# Side-chain chemistry of a minibinder against phosphoribosyl-dephospho-CoA transferase

A surface rich in arginine poses an awkward chemical problem. Its charged groups are well solvated and its side chains flexible, so a binder must pay for both displacing water and restricting motion. The site considered here, on phosphoribosyl-dephospho-CoA transferase from Klebsiella pneumoniae, mixes such arginines with acidic and hydrophobic residues. All structures and outcomes below are computed predictions, and none has been measured.

Target sequence: MSSTPRPHDLVWLNHASALEAIAEPWVAQQWRAALPVVVRRDVDDQARIPVGVRGMKREQRAAGWVQAHNIVRCVTPEMLVERERLLGSPFVSQPPVQAAIALTLHPWSWRWGVTGSTGYALATEIPVLHAASDLDLLIRAPQPLDREALREWLARVAQLPCRADTQVETPYGAFALNEWLRDGRALLKTSHGARLTATPWHREE

Starting 66-residue binder: MKIKELYEKLKDKSPNDRALPYLYYLEERGLDKLLEKALKIAGREFEDTEKVAEEVYELIEAYEEQ

Co-folded model of the target and the binder:
Amino acid sequence: MSSTPRPHDLVWLNHASALEAIAEPWVAQQWRAALPVVVRRDVDDQARIPVGVRGMKREQRAAGWVQAHNIVRCVTPEMLVERERLLGSPFVSQPPVQAAIALTLHPWSWRWGVTGSTGYALATEIPVLHAASDLDLLIRAPQPLDREALREWLARVAQLPCRADTQVETPYGAFALNEWLRDGRALLKTSHGARLTATPWHREE
Amino acid sequence: MKIKELYEKLKDKSPNDRALPYLYYLEERGLDKLLEKALKIAGREFEDTEKVAEEVYELIEAYEEQ
């Protein structure tokens, strides 16, 4: 592991007890170390990596923590949109995967990938997708991106065979692209909470 | 308008679409302390978005009923 996992990365742990501070009793029944956990935004006083556990039901999401040295594998949203992985997926016929393939046909100038149920299915081959599943997209934006290029992204996303949501990750947090382009501001979700901002690439205060 | 009226306009929309209007509602009314609480709820990641939107609504409704 050559870098710190970032929000939305899928990580695998060396053993089940590496998952700390889980409050939800269903985790012990449904989650095992063979399944990844999702990096989320949070911070604690022990410098642990904030993670979340996905259950069988949509509402089953449990927050926890891991020590970095217990992570043995990391799959990023960007890795999941490599053409060979998409075309070779057992879910290739599902609309969210077809939509991801369609996005790869344009040479976007930024790194992007898939998250949510599509990312989970692509990473694990667990059949959590259905024909009506939404596609969750992530753009990694360490520097401000051209607004007109982002409008072109949304225009192409609007033509996809499923509903898709795009989040943009800046050094300060993540925001929904459609909100920002529509309103000139958005809810920026940070490791310390959220704020409404028109300048998601700027440090607040 | 009261928060119950906004809720009725939004009740059939995606929870993601409902949370942001509630935050604007608080901001427009200058309810800064309540907005700070709502932002903490709305900023929670890896949560059921339906639960988050309902918690923001309930926070505002409780304030308006006192």

Each candidate carries mutations in the binder and is compared with the baseline, the best design up to that point.

## 1. L20R/L39W

Where L20R/L39W is made, predicted affinity falls steeply, and the starting design remains the baseline. In helix 2, Arg20 adds a salt bridge to leucine's contact with target Glu179, but brings positive charge near target Arg182. Trp39 in helix 3 engages target Ala194 and Arg195, which leucine only grazes, while binder Tyr24 loses its contacts. Repulsion or displacement could be responsible.

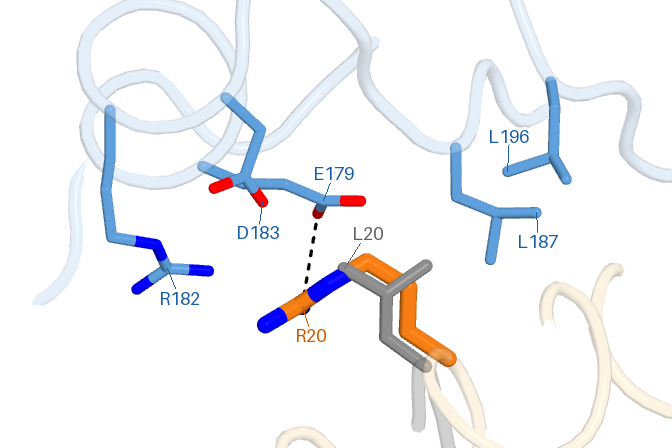
L20R beside target Glu179 and Arg182, with the old side chain gray, the new one orange and target residues blue. Here and below, any dashes link polar atoms that lie close in one sampled model; the description keeps to bonds found in a majority of the models.

## 2. Y24K/E27D/E47A

The predicted affinity of the Y24K/E27D/E47A variant comes out far behind the baseline. In helix 2, Tyr24 hydrogen-bonds to target Asp183 and rests against Arg185; lysine forms a salt bridge with the former but leaves the latter. Binder Asp27 still pairs with Arg185, and loop position 47 stays peripheral. Losing the aromatic ring is a plausible cause, though it is not isolated.

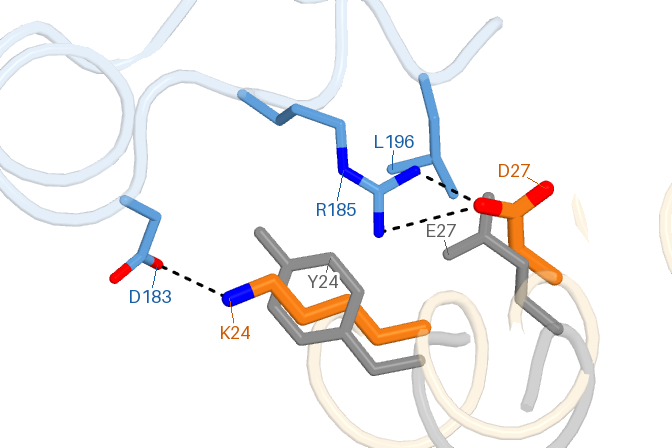
Y24K and E27D with target Asp183, Arg185 and Leu196.

## 3. L20I

If L20I is made, the binder is expected to bind about equally well, so the baseline stands. Isoleucine keeps the contact with target Glu179 and reaches Leu187, but binder Leu23 loses that same leucine and Tyr24 loses its hydrogen bond. Gains and losses appear to cancel.

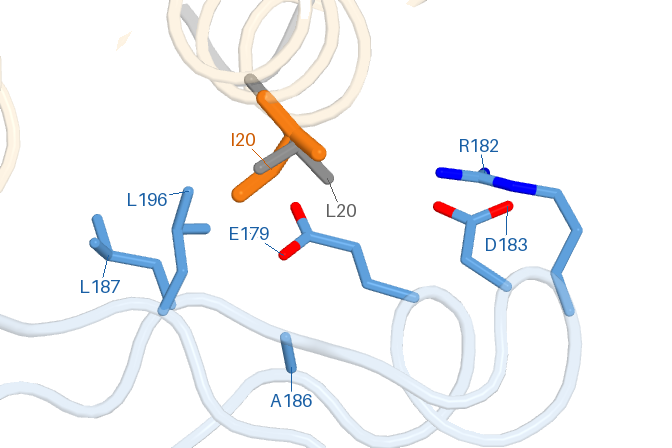
L20I with target Glu179, Asp183 and Leu187.

## 4. A19R/L20T

The sequence containing A19R/L20T is predicted to bind more tightly and becomes the baseline. Whereas Ala19 makes no lasting contact, arginine extends from helix 2 to pair with target Glu179 and lie against Leu187, despite the nearby positive charge of Lys189. Binder Thr20 adds a hydrogen bond to Glu179 that leucine's side chain cannot offer. Giving this carboxylate two polar partners probably helps, although their shares are unresolved.

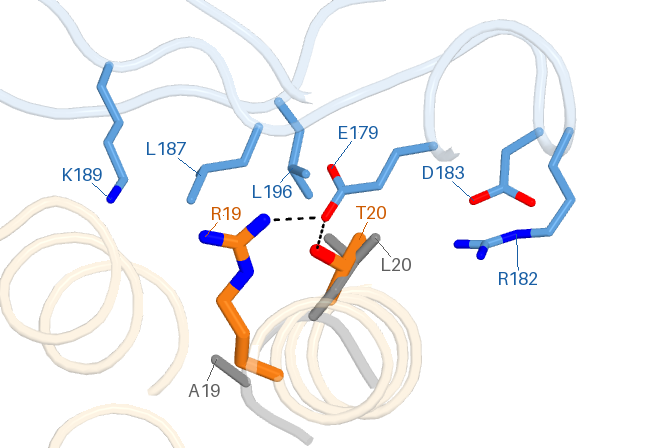
A19R and L20T with target Glu179, Leu187 and Lys189.

## 5. E45D

The E45D mutant should, by prediction, bind more avidly than the baseline, and it is carried forward. Both acids at this loop position form a salt bridge with target Arg41 and a hydrogen bond to its backbone; aspartate simply gives up contact with target Lys189. No new contact explains the gain, but a shorter side chain may cost less to immobilize.

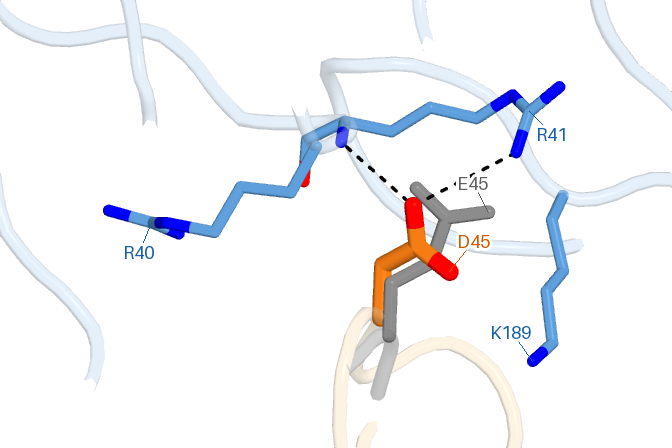
E45D with target Arg40, Arg41 and Lys189.

## 6. A42S/K51E

Within the binder, the A42S/K51E change greatly decreases predicted affinity and is not retained. Ala42 in helix 3 only brushes target Leu187 and Lys189, and Lys51 in helix 4 has no stable target partner. The mutant cannot be placed reliably on the target, so contacts offer no explanation.

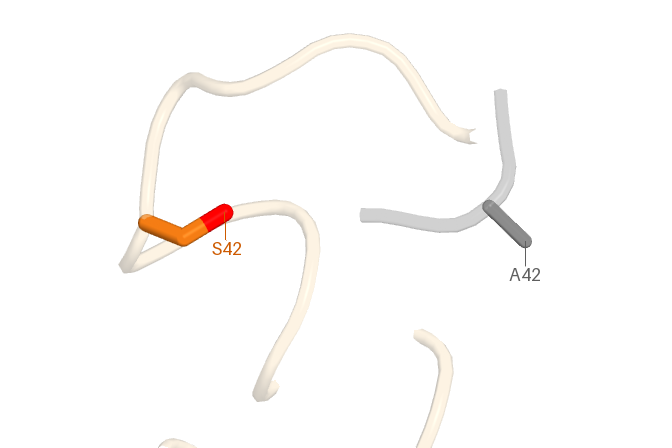
A42S, with the old binder laid onto the new pose and no target residue close enough to draw.

## 7. D17T/R19A/T20L

Where D17T/R19A/T20L is made, modelled affinity drops, and the baseline is kept. Restoring alanine and leucine removes the salt bridge and hydrogen bond to target Glu179. Thr17, also in helix 2, touches that glutamate but lacks aspartate's salt bridge to target Arg182. The result supports the interpretation of candidate 4, though position 17 may contribute.

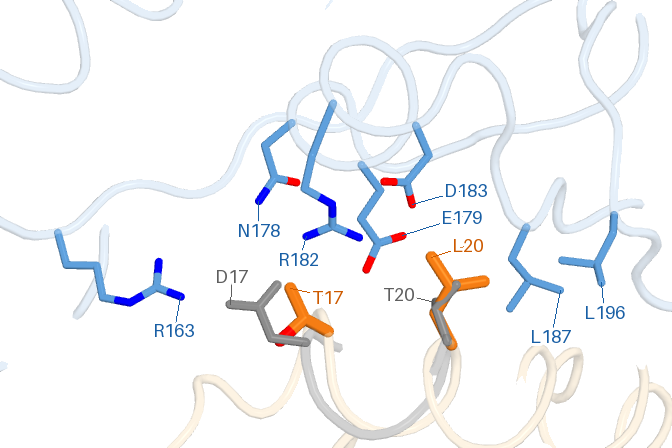
D17T and T20L with target Asn178, Glu179 and Arg182.

## 8. K9E/T20I

Set against the baseline, the computed affinity of the K9E/T20I variant comes out far behind. Isoleucine lacks the hydroxyl that Thr20 offers target Glu179, while K9E reverses a helix 1 charge that has no persistent target contact. The bound arrangement is too uncertain to trace new contacts, and neither mutation can be blamed alone.

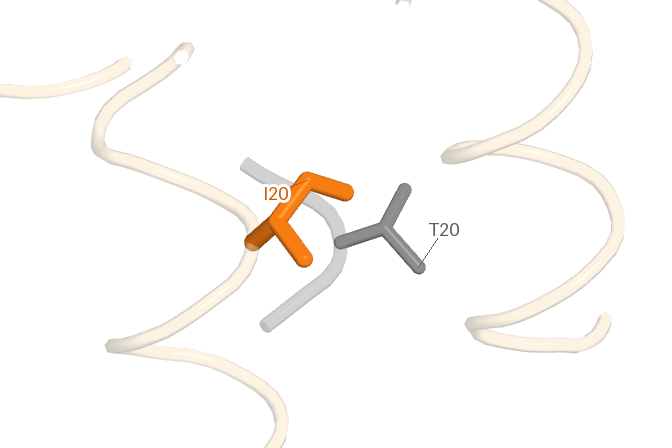
T20I, with the old binder superposed on the new pose and no target residue within drawing range.

## 9. A42V

If A42V is made, the prediction is that the binder will probably bind worse, so alanine stays. Valine turns a glancing contact with target Leu187 into a firm one, but binder Asp17 loses its salt bridge to target Arg182. The added bulk may shift the binder unfavorably.

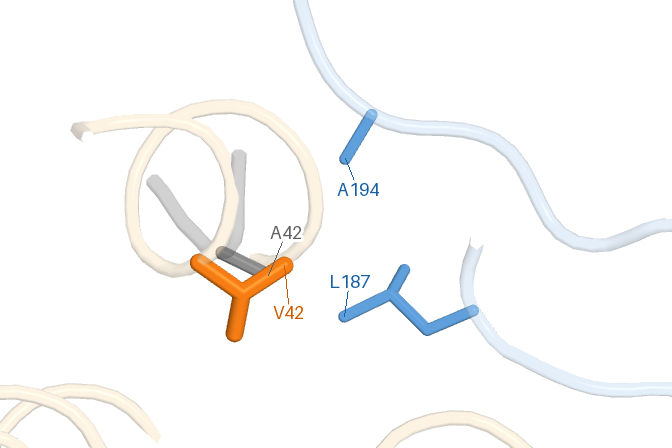
A42V with target Leu187 and Ala194.

## 10. A42M/D45E

The sequence containing A42M/D45E is modelled to bind more loosely and is set aside. Met42 settles against target Leu187, and Glu45 again reaches target Lys189. Meanwhile, binder Thr20 switches its hydrogen bond from target Glu179 to Arg182, and binder Phe46 loses target Arg40 and Arg54. Reversing E45D likely contributes, and extra bulk at position 42 may too.

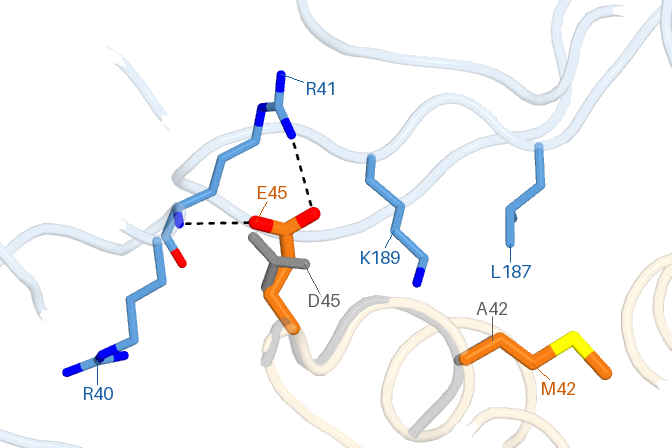
A42M and D45E with target Arg41, Leu187 and Lys189.

## 11. R19Y

The R19Y mutant is expected to bind less avidly than the baseline, so arginine is retained. Tyrosine preserves contact with target Leu187 and hydrogen-bonds to Lys189, but forfeits the salt bridge to Glu179. Binder Tyr24 also loses target Asp183. Pairing with the glutamate seems worth more than relieving the like-charge encounter with the lysine.

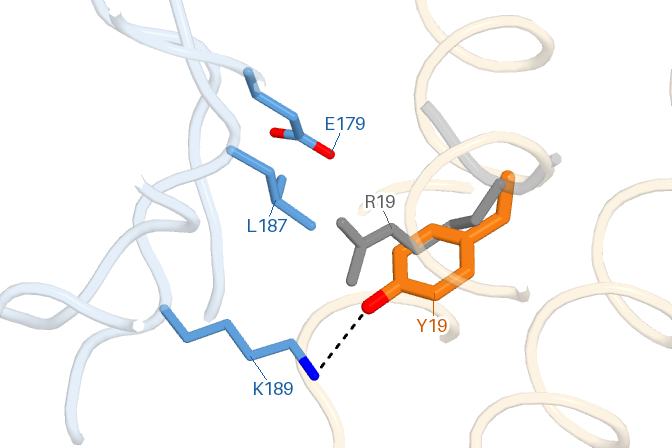
R19Y with target Glu179, Leu187 and Lys189.

## 12. I3L

Within the binder, the I3L change leaves predicted affinity essentially unaltered and is not adopted. Neither side chain at this helix 1 position engages the target. Elsewhere, binder Asp17 and Arg19 lose their salt bridges, while Ser14 and Asn16 gain contacts with target Arg163 and Asp165, respectively. These shifts do not clearly explain the even outcome.

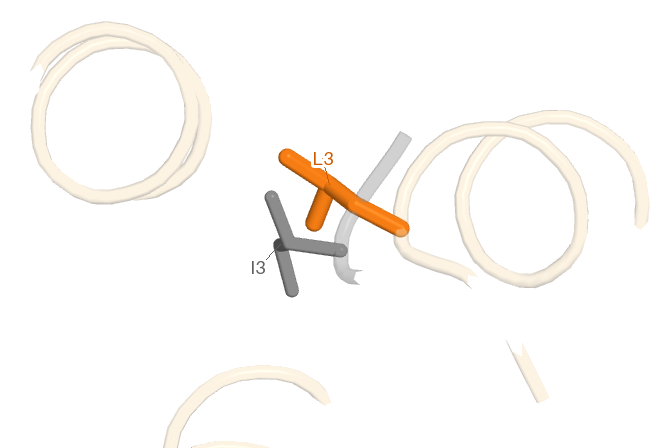
I3L, with no target residue near enough to show.

## 13. E27W/E47W

Where E27W/E47W is made, computed affinity falls sharply, leaving the baseline in place. Tryptophan cannot reproduce the salt bridge from Glu27 to target Arg185, and the second mutation removes an acid lying near target Arg61. Losing two negative charges against a basic surface may be costly, but no dependable bound structure is available to check this.

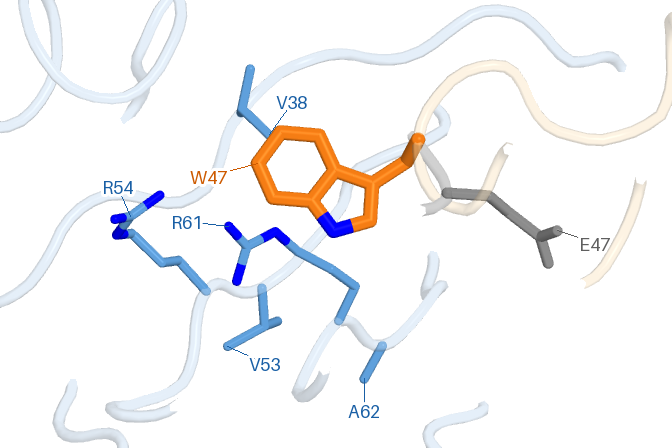
E47W with target Val38, Arg54 and Arg61.

## 14. N16S/D17T/P21F

The predicted affinity of the N16S/D17T/P21F variant comes out ahead, making it the baseline. In helix 2, Phe21 lies against target Arg182, whereas proline has no steady contact, and Thr17 replaces the salt bridge to that arginine with a hydrogen bond. Position 16 still only skims target Glu179. Aromatic rings suit arginine's flat, charged group, and removing proline may steady the helix, but no mutation is tested alone.

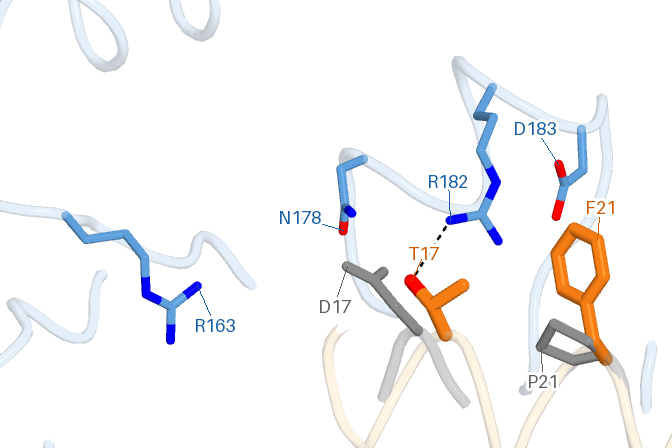
D17T and P21F with target Asn178, Arg182 and Asp183.

## 15. Y24V/E47D/D48Y

If Y24V/E47D/D48Y is made, the binder is predicted to bind far worse, and the baseline stands. Valine scarcely reaches target Leu196 and abandons tyrosine's contacts with Asp183 and Arg185. In the binder's loop, Asp47 loses a backbone hydrogen bond to target Arg61, while Tyr48 trades a salt bridge with target Arg58 for a hydrogen bond and packing. As in candidate 2, removing Tyr24 is a likely but unproven cause.

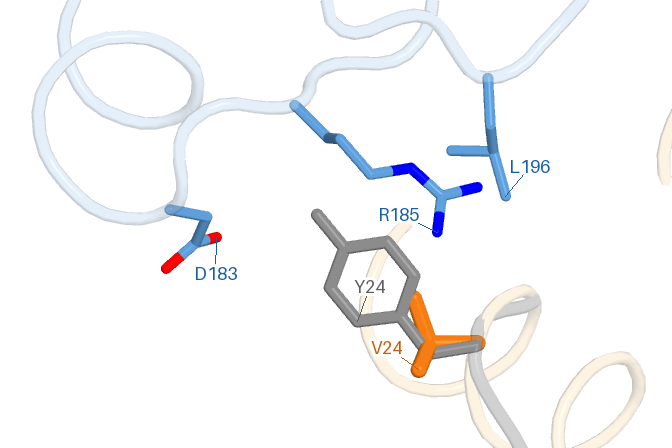
Y24V with target Asp183, Arg185 and Leu196.

## What the target asks of a binder

The best design overall is candidate 14, which carries N16S/D17T/A19R/L20T/P21F/E45D and is predicted to bind far better than the start.

Final sequence: MKIKELYEKLKDKSPSTRRTFYLYYLEERGLDKLLEKALKIAGRDFEDTEKVAEEVYELIEAYEEQ

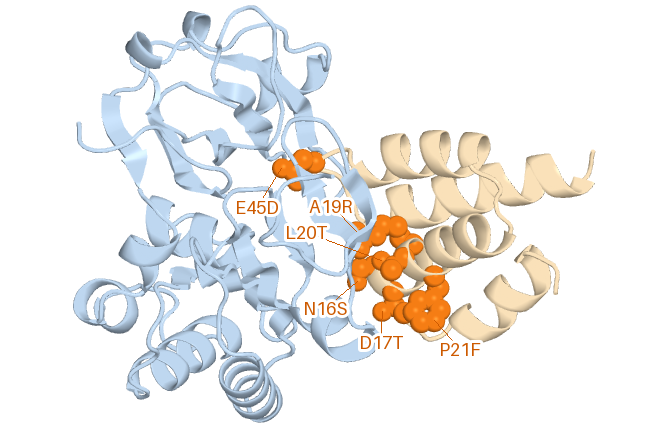
The final complex, with the target pale blue, the binder pale orange and side chains that differ from the start as orange spheres.

Along binder helix 2, the predictions favor Arg19 and Thr20 as polar partners for target Glu179, and the combination that places Thr17 and Phe21 against target Arg182. Hydrophobic Leu23 covers target Leu187 and Leu196, Tyr24 offers a hydroxyl and a ring to target Asp183 and Arg185, and acidic Glu27 pairs with that arginine.

In the binder's loop, they favor the shorter acid, Asp45, beside target Arg41. Binder Glu47 and Asp48 engage target Arg61 and Arg58, respectively. Binder Phe46 nestles among target Val38, Gly52, Val53 and several arginines, although no mutation tests its importance.

The predictions disfavor tyrosine at position 19 and probably anything larger than alanine at 42. They also disfavor combinations that put arginine at 20, remove Tyr24 or replace interface acids with bulky aromatics. Adding negative charge indiscriminately finds no support either, since both candidates containing a lysine-to-glutamate mutation fare much worse. Charge appears most useful where it meets a specific partner without disturbing the surrounding packing.